Engineer: How does a nanobody grip a site where exposed aromatic rings and a leucine lie among acidic side chains and backbone groups that need polar partners? The target is the archaeal large ribosomal subunit protein eL31.

Target sequence: MATKEEKEFKEIVYTIPLRDLLRTPRTSRAPKAIKLIRAYVARHRKTDPANIWIDKEVNEFIWSRGIEHPPNKVILKVSWYEGEDLVGIYLPDE

Starting nanobody: QVQLQESGGGLVQAGGSLRLSCAASGSSIRNLPAGWYRQAPGKQREFVAISKGDNTQYAGSVKGRFTISRDNAKNTVYLQMNSLEPEDTAVYYCNVIEGRRQYWGQGTQVTVSA

Analyst: It has to cover the greasy surfaces while satisfying their polar neighbours. All structures and binding effects here are model predictions, so experiments might show something different. Numbering runs sequentially along each chain, without an antibody scheme.

Engineer: With the starting nanobody as our baseline, what do I50->N and Y58->S in CDR2 do?

Analyst: Predicted affinity is much lower. Binder I50 packs against target W53 and L86, while Y58 only grazes target A50. The variant has no reliable placement. A polar amide probably suits that greasy patch poorly, though either swap could be responsible.

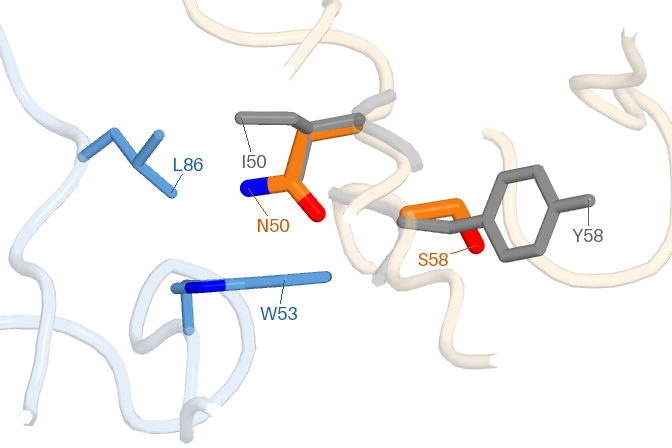
I50->N and Y58->S overlaid on the baseline pose near target W53 and L86, with old side chains gray, new ones orange and target residues blue. Dashes in these pictures mark polar contacts in a single prediction; the description keeps to bonds found in a majority of the models.

Engineer: What about S51->P with D54->Q, also in CDR2?

Analyst: The pair is predicted to be severely damaging. Binder S51 hardly meets target W53 and D54 has no consistent partner, so their contacts don't explain the uncertain docking. Proline might distort the neighbouring backbone.

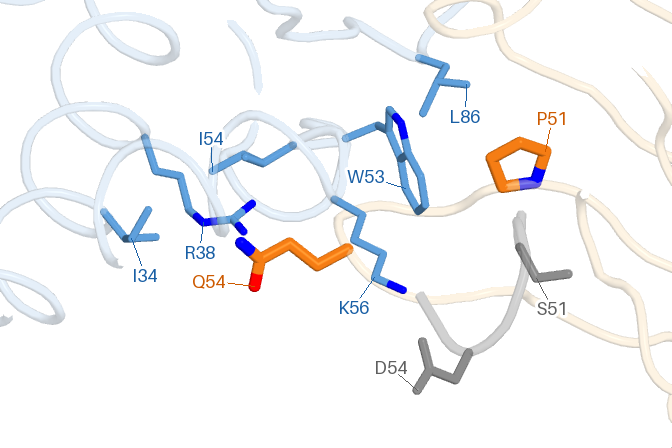
S51->P and D54->Q, with target residues including R38, W53 and I54.

Engineer: And T56->V in CDR2 with Q102->N in CDR3?

Analyst: This is expected to be a far weaker binder, with no dependable pose. Binder T56 only brushes target W53, but Q102 rests on target Y81 and hydrogen-bonds to E84. The shorter asparagine may not reach, though its effect isn't isolated.

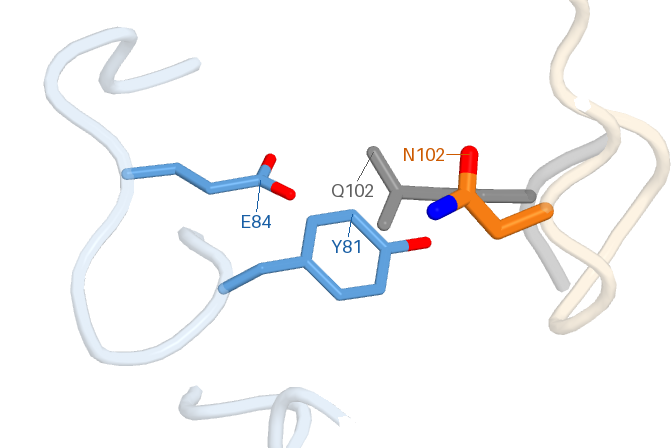
Q102->N overlaid on the baseline pose beside target Y81 and E84.

Engineer: How does S51->A fare alongside Y58->I?

Analyst: The combination is predicted to be advantageous and becomes the baseline. The two positions still just skim target W53 and A50, respectively, while binder framework W104 gains packing against target E84. The benefit may be indirect, and neither swap can be credited alone.

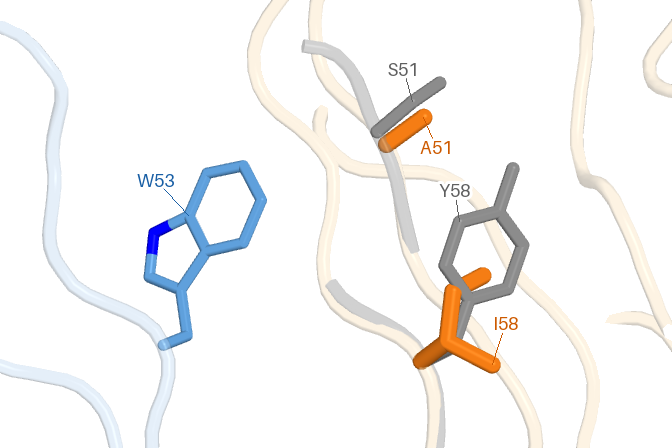
S51->A and Y58->I, with target W53.

Engineer: Suppose N55->Y in CDR2 comes with Q102->E.

Analyst: Predicted affinity is far lower, and the binding mode is unresolved. Binder N55 lies against target W53 and hydrogen-bonds to the backbone of I54, a bond tyrosine may be unable to reproduce. Glutamate at 102 could also repel target E84.

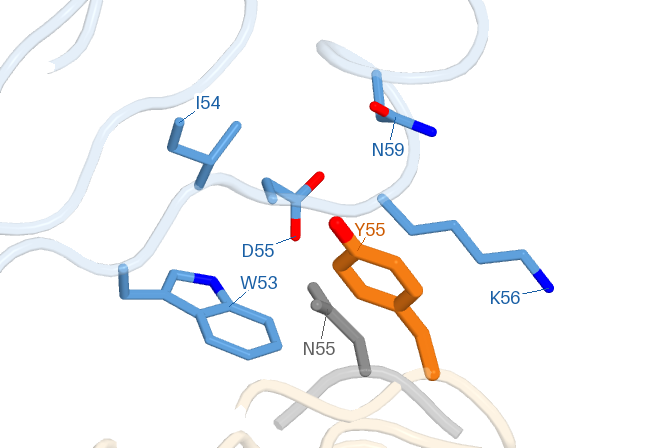
N55->Y near target W53, I54 and D55.

Engineer: What does I58->L do by itself?

Analyst: It is predicted to be tolerated, with affinity about unchanged. Either isomer makes only glancing contact with target A50, and binder E46 now sits near the like-charged target D85. The baseline keeps I58.

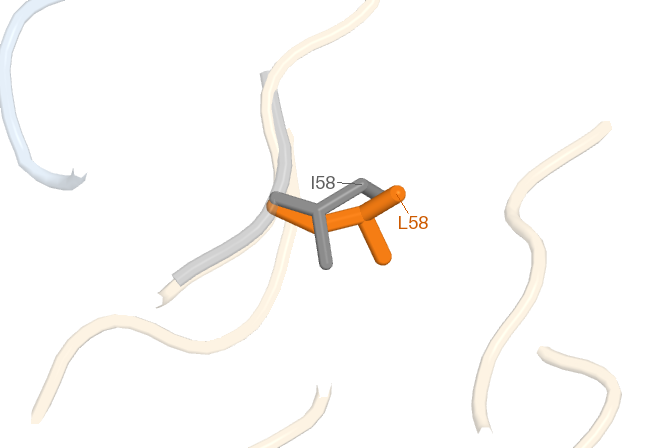
I58->L, with no target residue near enough to be drawn.

Engineer: And A51->N?

Analyst: A much weaker binder is expected, with no clear docking. Binder A51 scarcely touches target W53, so lost contact is an unlikely cause. Serine and alanine both fit here, suggesting room only for something small.

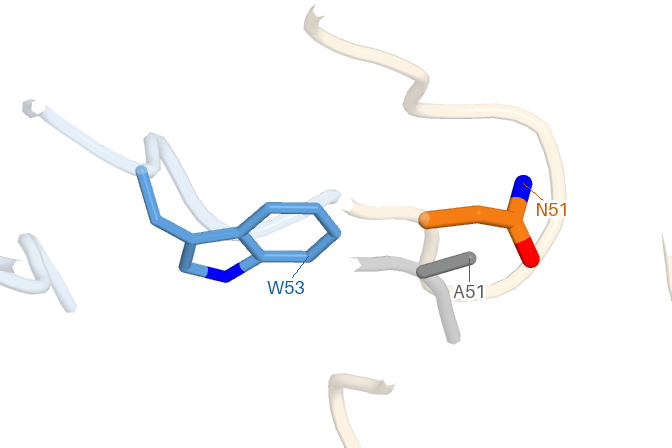
A51->N beside target W53.

Engineer: Staying in CDR2, what happens with Q57->N?

Analyst: That swap is predicted to be highly damaging. In the baseline, binder Q57 hydrogen-bonds to target R38 and the backbone of A50, and packs against A50 and I52. Asparagine keeps the amide yet yields no trustworthy pose, so reach probably matters.

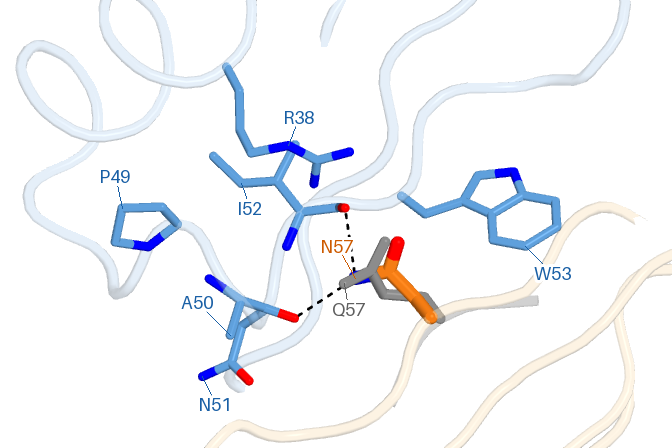
Q57->N near target R38, A50 and I52.

Engineer: What about Q102->R?

Analyst: Predicted affinity is much lower. Arginine might seem a natural partner for target E84, but the complex is left ill-defined. Its longer, charged side chain may be unable to combine that pairing with glutamine's fit against target Y81.

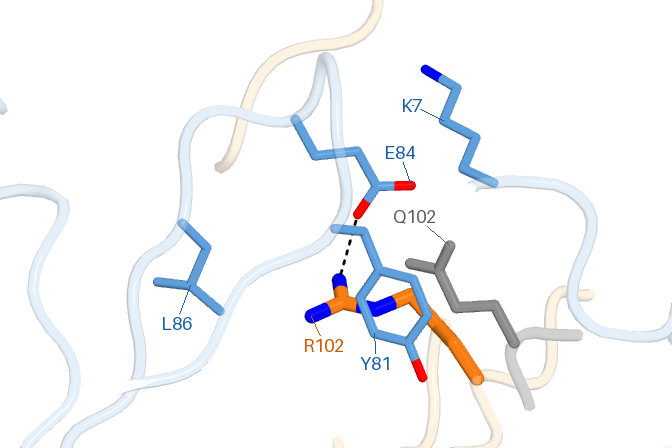
Q102->R amid target K7, Y81, E84 and L86.

Engineer: And Q102->I?

Analyst: This variant is also expected to bind far more weakly, and has no convincing placement. Isoleucine could offer packing to target Y81, but its side chain cannot hydrogen-bond to E84. The position seems to need glutamine's particular shape and polarity.

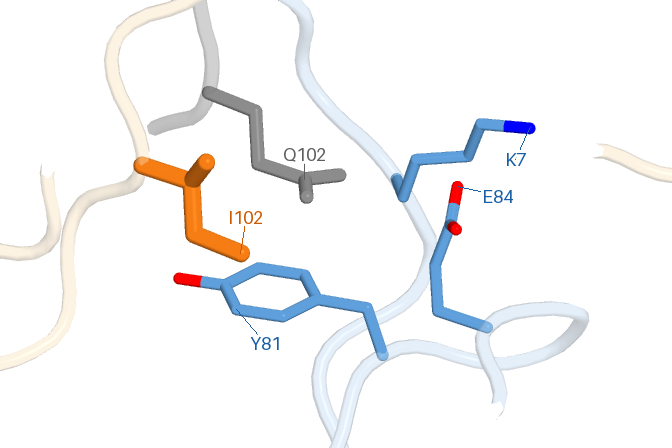
Q102->I beside target K7, Y81 and E84.

Engineer: Elsewhere in CDR3, how does R100->Y do?

Analyst: Heavy damage to binding is predicted. Binder R100 lies on target F9, forms a salt bridge with E11 and hydrogen-bonds through its backbone to Y81. Tyrosine gives up the charge, which may be why no firm pose emerges.

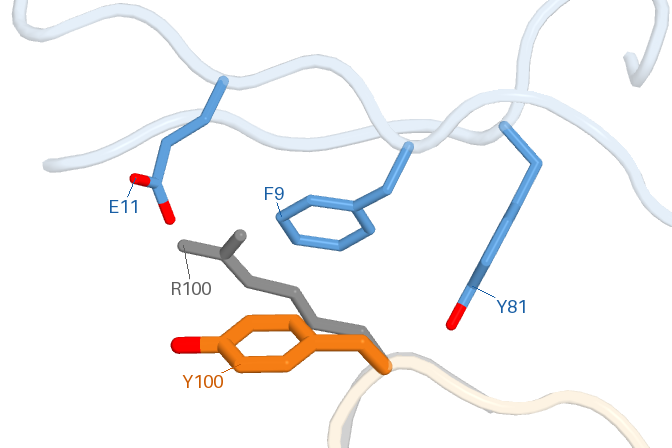
R100->Y overlaid on the baseline pose near target F9, E11 and Y81.

Engineer: What does N55->R give?

Analyst: Much lower predicted affinity, with the docking in doubt. The binder's compact asparagine touches target W53 while bonding to the I54 backbone. Arginine can donate hydrogen bonds too, but probably cannot match that short-range geometry.

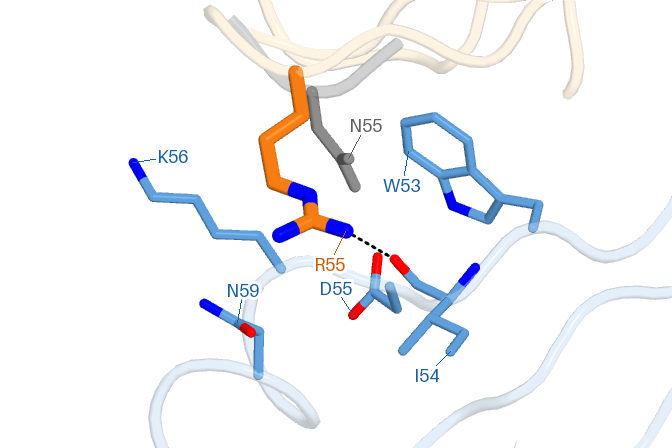
N55->R near target W53, I54, D55 and K56.

Engineer: How about I50->Y together with T56->V?

Analyst: The pair is expected to make a far weaker binder, lacking a settled position. Tyrosine may crowd target W53 and L86, where binder I50 fits. T56 makes little contact, but its swap to valine could still share the blame.

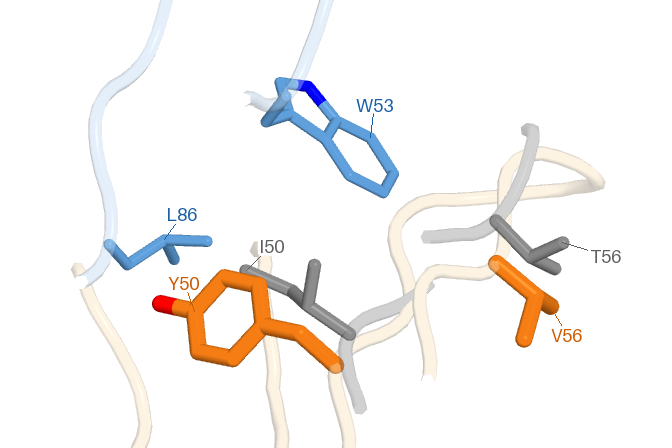
I50->Y and T56->V, with target W53 and L86.

Engineer: What happens with R101->Q in CDR3?

Analyst: Predicted affinity is higher, and this becomes the baseline. Binder R101 only grazes target Y81, whereas glutamine packs against target K4 and hydrogen-bonds to the backbone of E5. A neutral amide plausibly sits beside that lysine more comfortably than another positive charge. The gain comes despite binder E46 lying close to target D85.

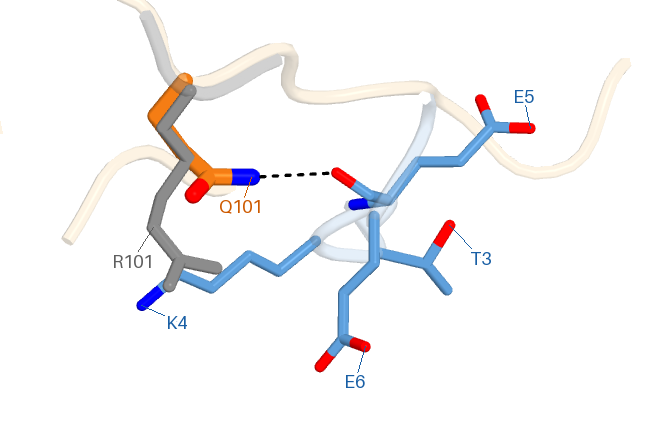
R101->Q beside target T3, K4, E5 and E6.

Engineer: On that baseline, what do N55->I and Q102->R do?

Analyst: Together they are predicted to be very damaging, leaving the pose undetermined. Binder Q102 now has a backbone-to-backbone hydrogen bond with target E5, besides its Y81 and E84 contacts. Arginine alone is already harmful on the previous baseline, so this says little about isoleucine.

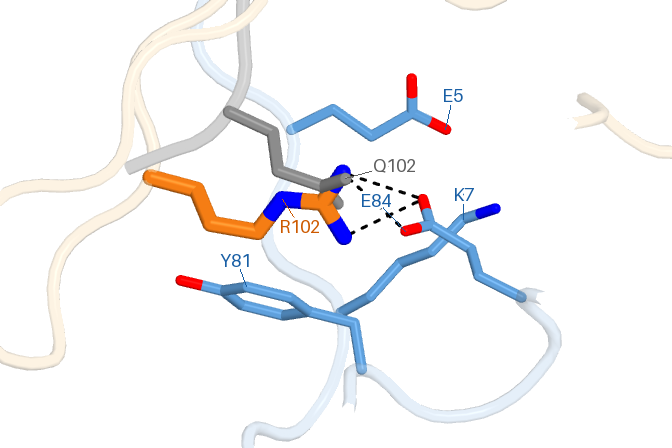
Q102->R near target E5, K7, Y81 and E84.

Engineer: And I50->T with G99->I in CDR3?

Analyst: Expect a much weaker binder, with no credible docking. Threonine offers target W53 and L86 less hydrophobic surface. Binder G99 hardly reaches target Y81, but replacing glycine could strain the loop, so the cause is ambiguous.

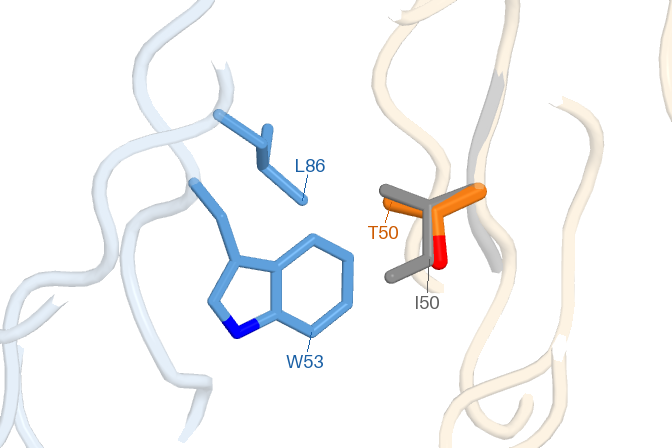
I50->T overlaid on the baseline pose beside target W53 and L86.

Engineer: What about Q57->V?

Analyst: Affinity is predicted to be far lower, and the placement is unclear. Valine's side chain cannot supply glutamine's hydrogen bonds to target R38 and the A50 backbone. Taken with asparagine, this suggests the position needs a polar group at glutamine's length.

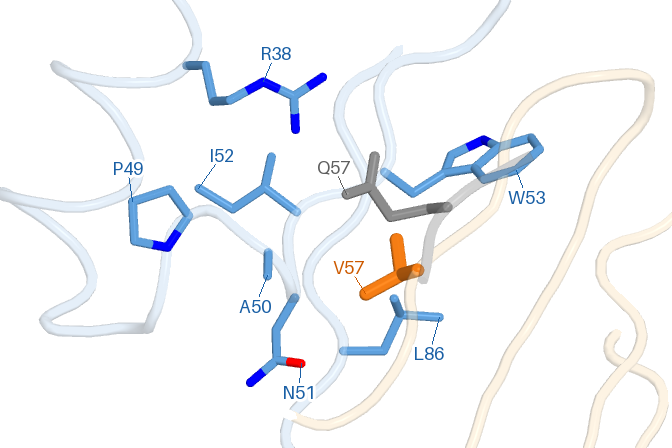
Q57->V near target R38, A50, I52 and W53.

Engineer: And N55->I on its own?

Analyst: It is predicted to be strongly damaging, with no well-defined complex. Isoleucine might cover target W53, but its side chain offers the I54 backbone no hydrogen bond. Like arginine, it points to a need for a small polar residue.

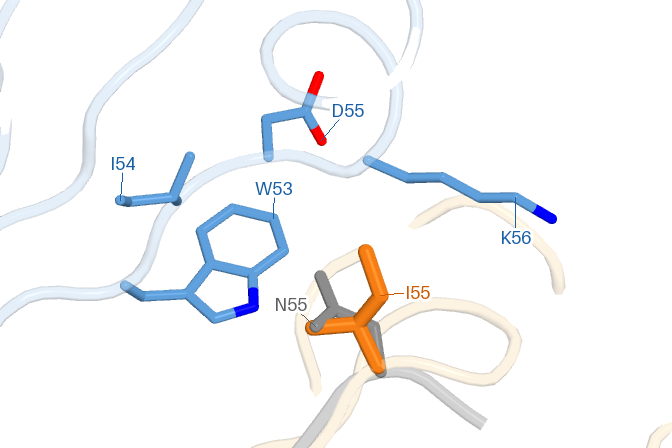
N55->I beside target W53, I54, D55 and K56.

Engineer: How do R100->S and Y103->N in CDR3 fare?

Analyst: The variant is expected to be a far weaker binder, and its docking is uncertain. Serine cannot replace arginine's salt bridge with target E11 and offers little to F9. Binder Y103 merely brushes target A2 and T3, making position 100 the likelier cause, though that isn't isolated.

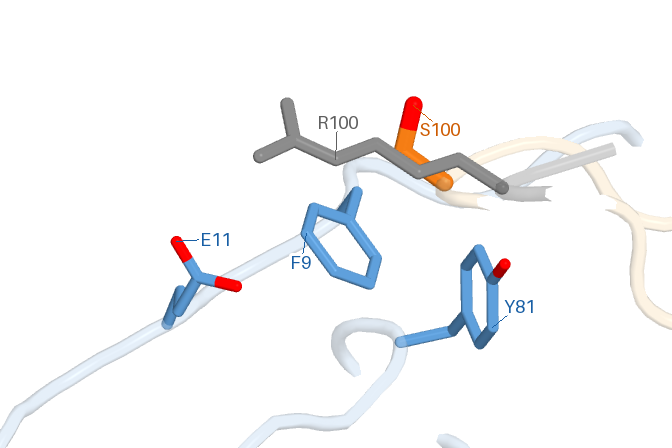
R100->S near target F9, E11 and Y81.

Engineer: Which design comes out best overall?

Analyst: The one carrying S51->A, Y58->I and R101->Q. It is expected to be a stronger binder than the start, with moderate confidence in the modelled interface.

Final nanobody: QVQLQESGGGLVQAGGSLRLSCAASGSSIRNLPAGWYRQAPGKQREFVAIAKGDNTQIAGSVKGRFTISRDNAKNTVYLQMNSLEPEDTAVYYCNVIEGRQQYWGQGTQVTVSA

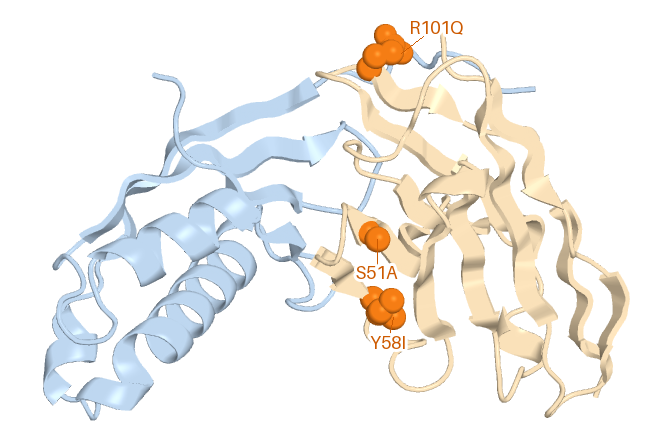
The whole final complex, with the target pale blue, the binder pale orange and side chains that differ from the start as orange spheres.

Engineer: So what does this target want from a binder?

Analyst: Around target W53 and L86, the predictions favor hydrophobic packing from binder F47 and I50, with K52 also against W53, although I50 is only ever changed in pairs. They favor amides of the right length: short N55 for the target's I54 backbone, longer Q57 for R38 and A50, and Q102 for Y81 and E84. Binder R100 supplies a long, positive side chain for target F9 and E11, and framework R45 pairs with target E5 and E84. Neutral Q101, with framework L4, W104 and Q106, engages the target's N-terminal segment.

The predictions argue against resizing the amides at binder 55, 57 and 102, making them hydrophobic or charged, or removing the charge at 100. Position 51 appears to need a small residue, while 58 accepts isoleucine or leucine. The predicted gains come from positions that start with little target contact, while the established contacts stay in place.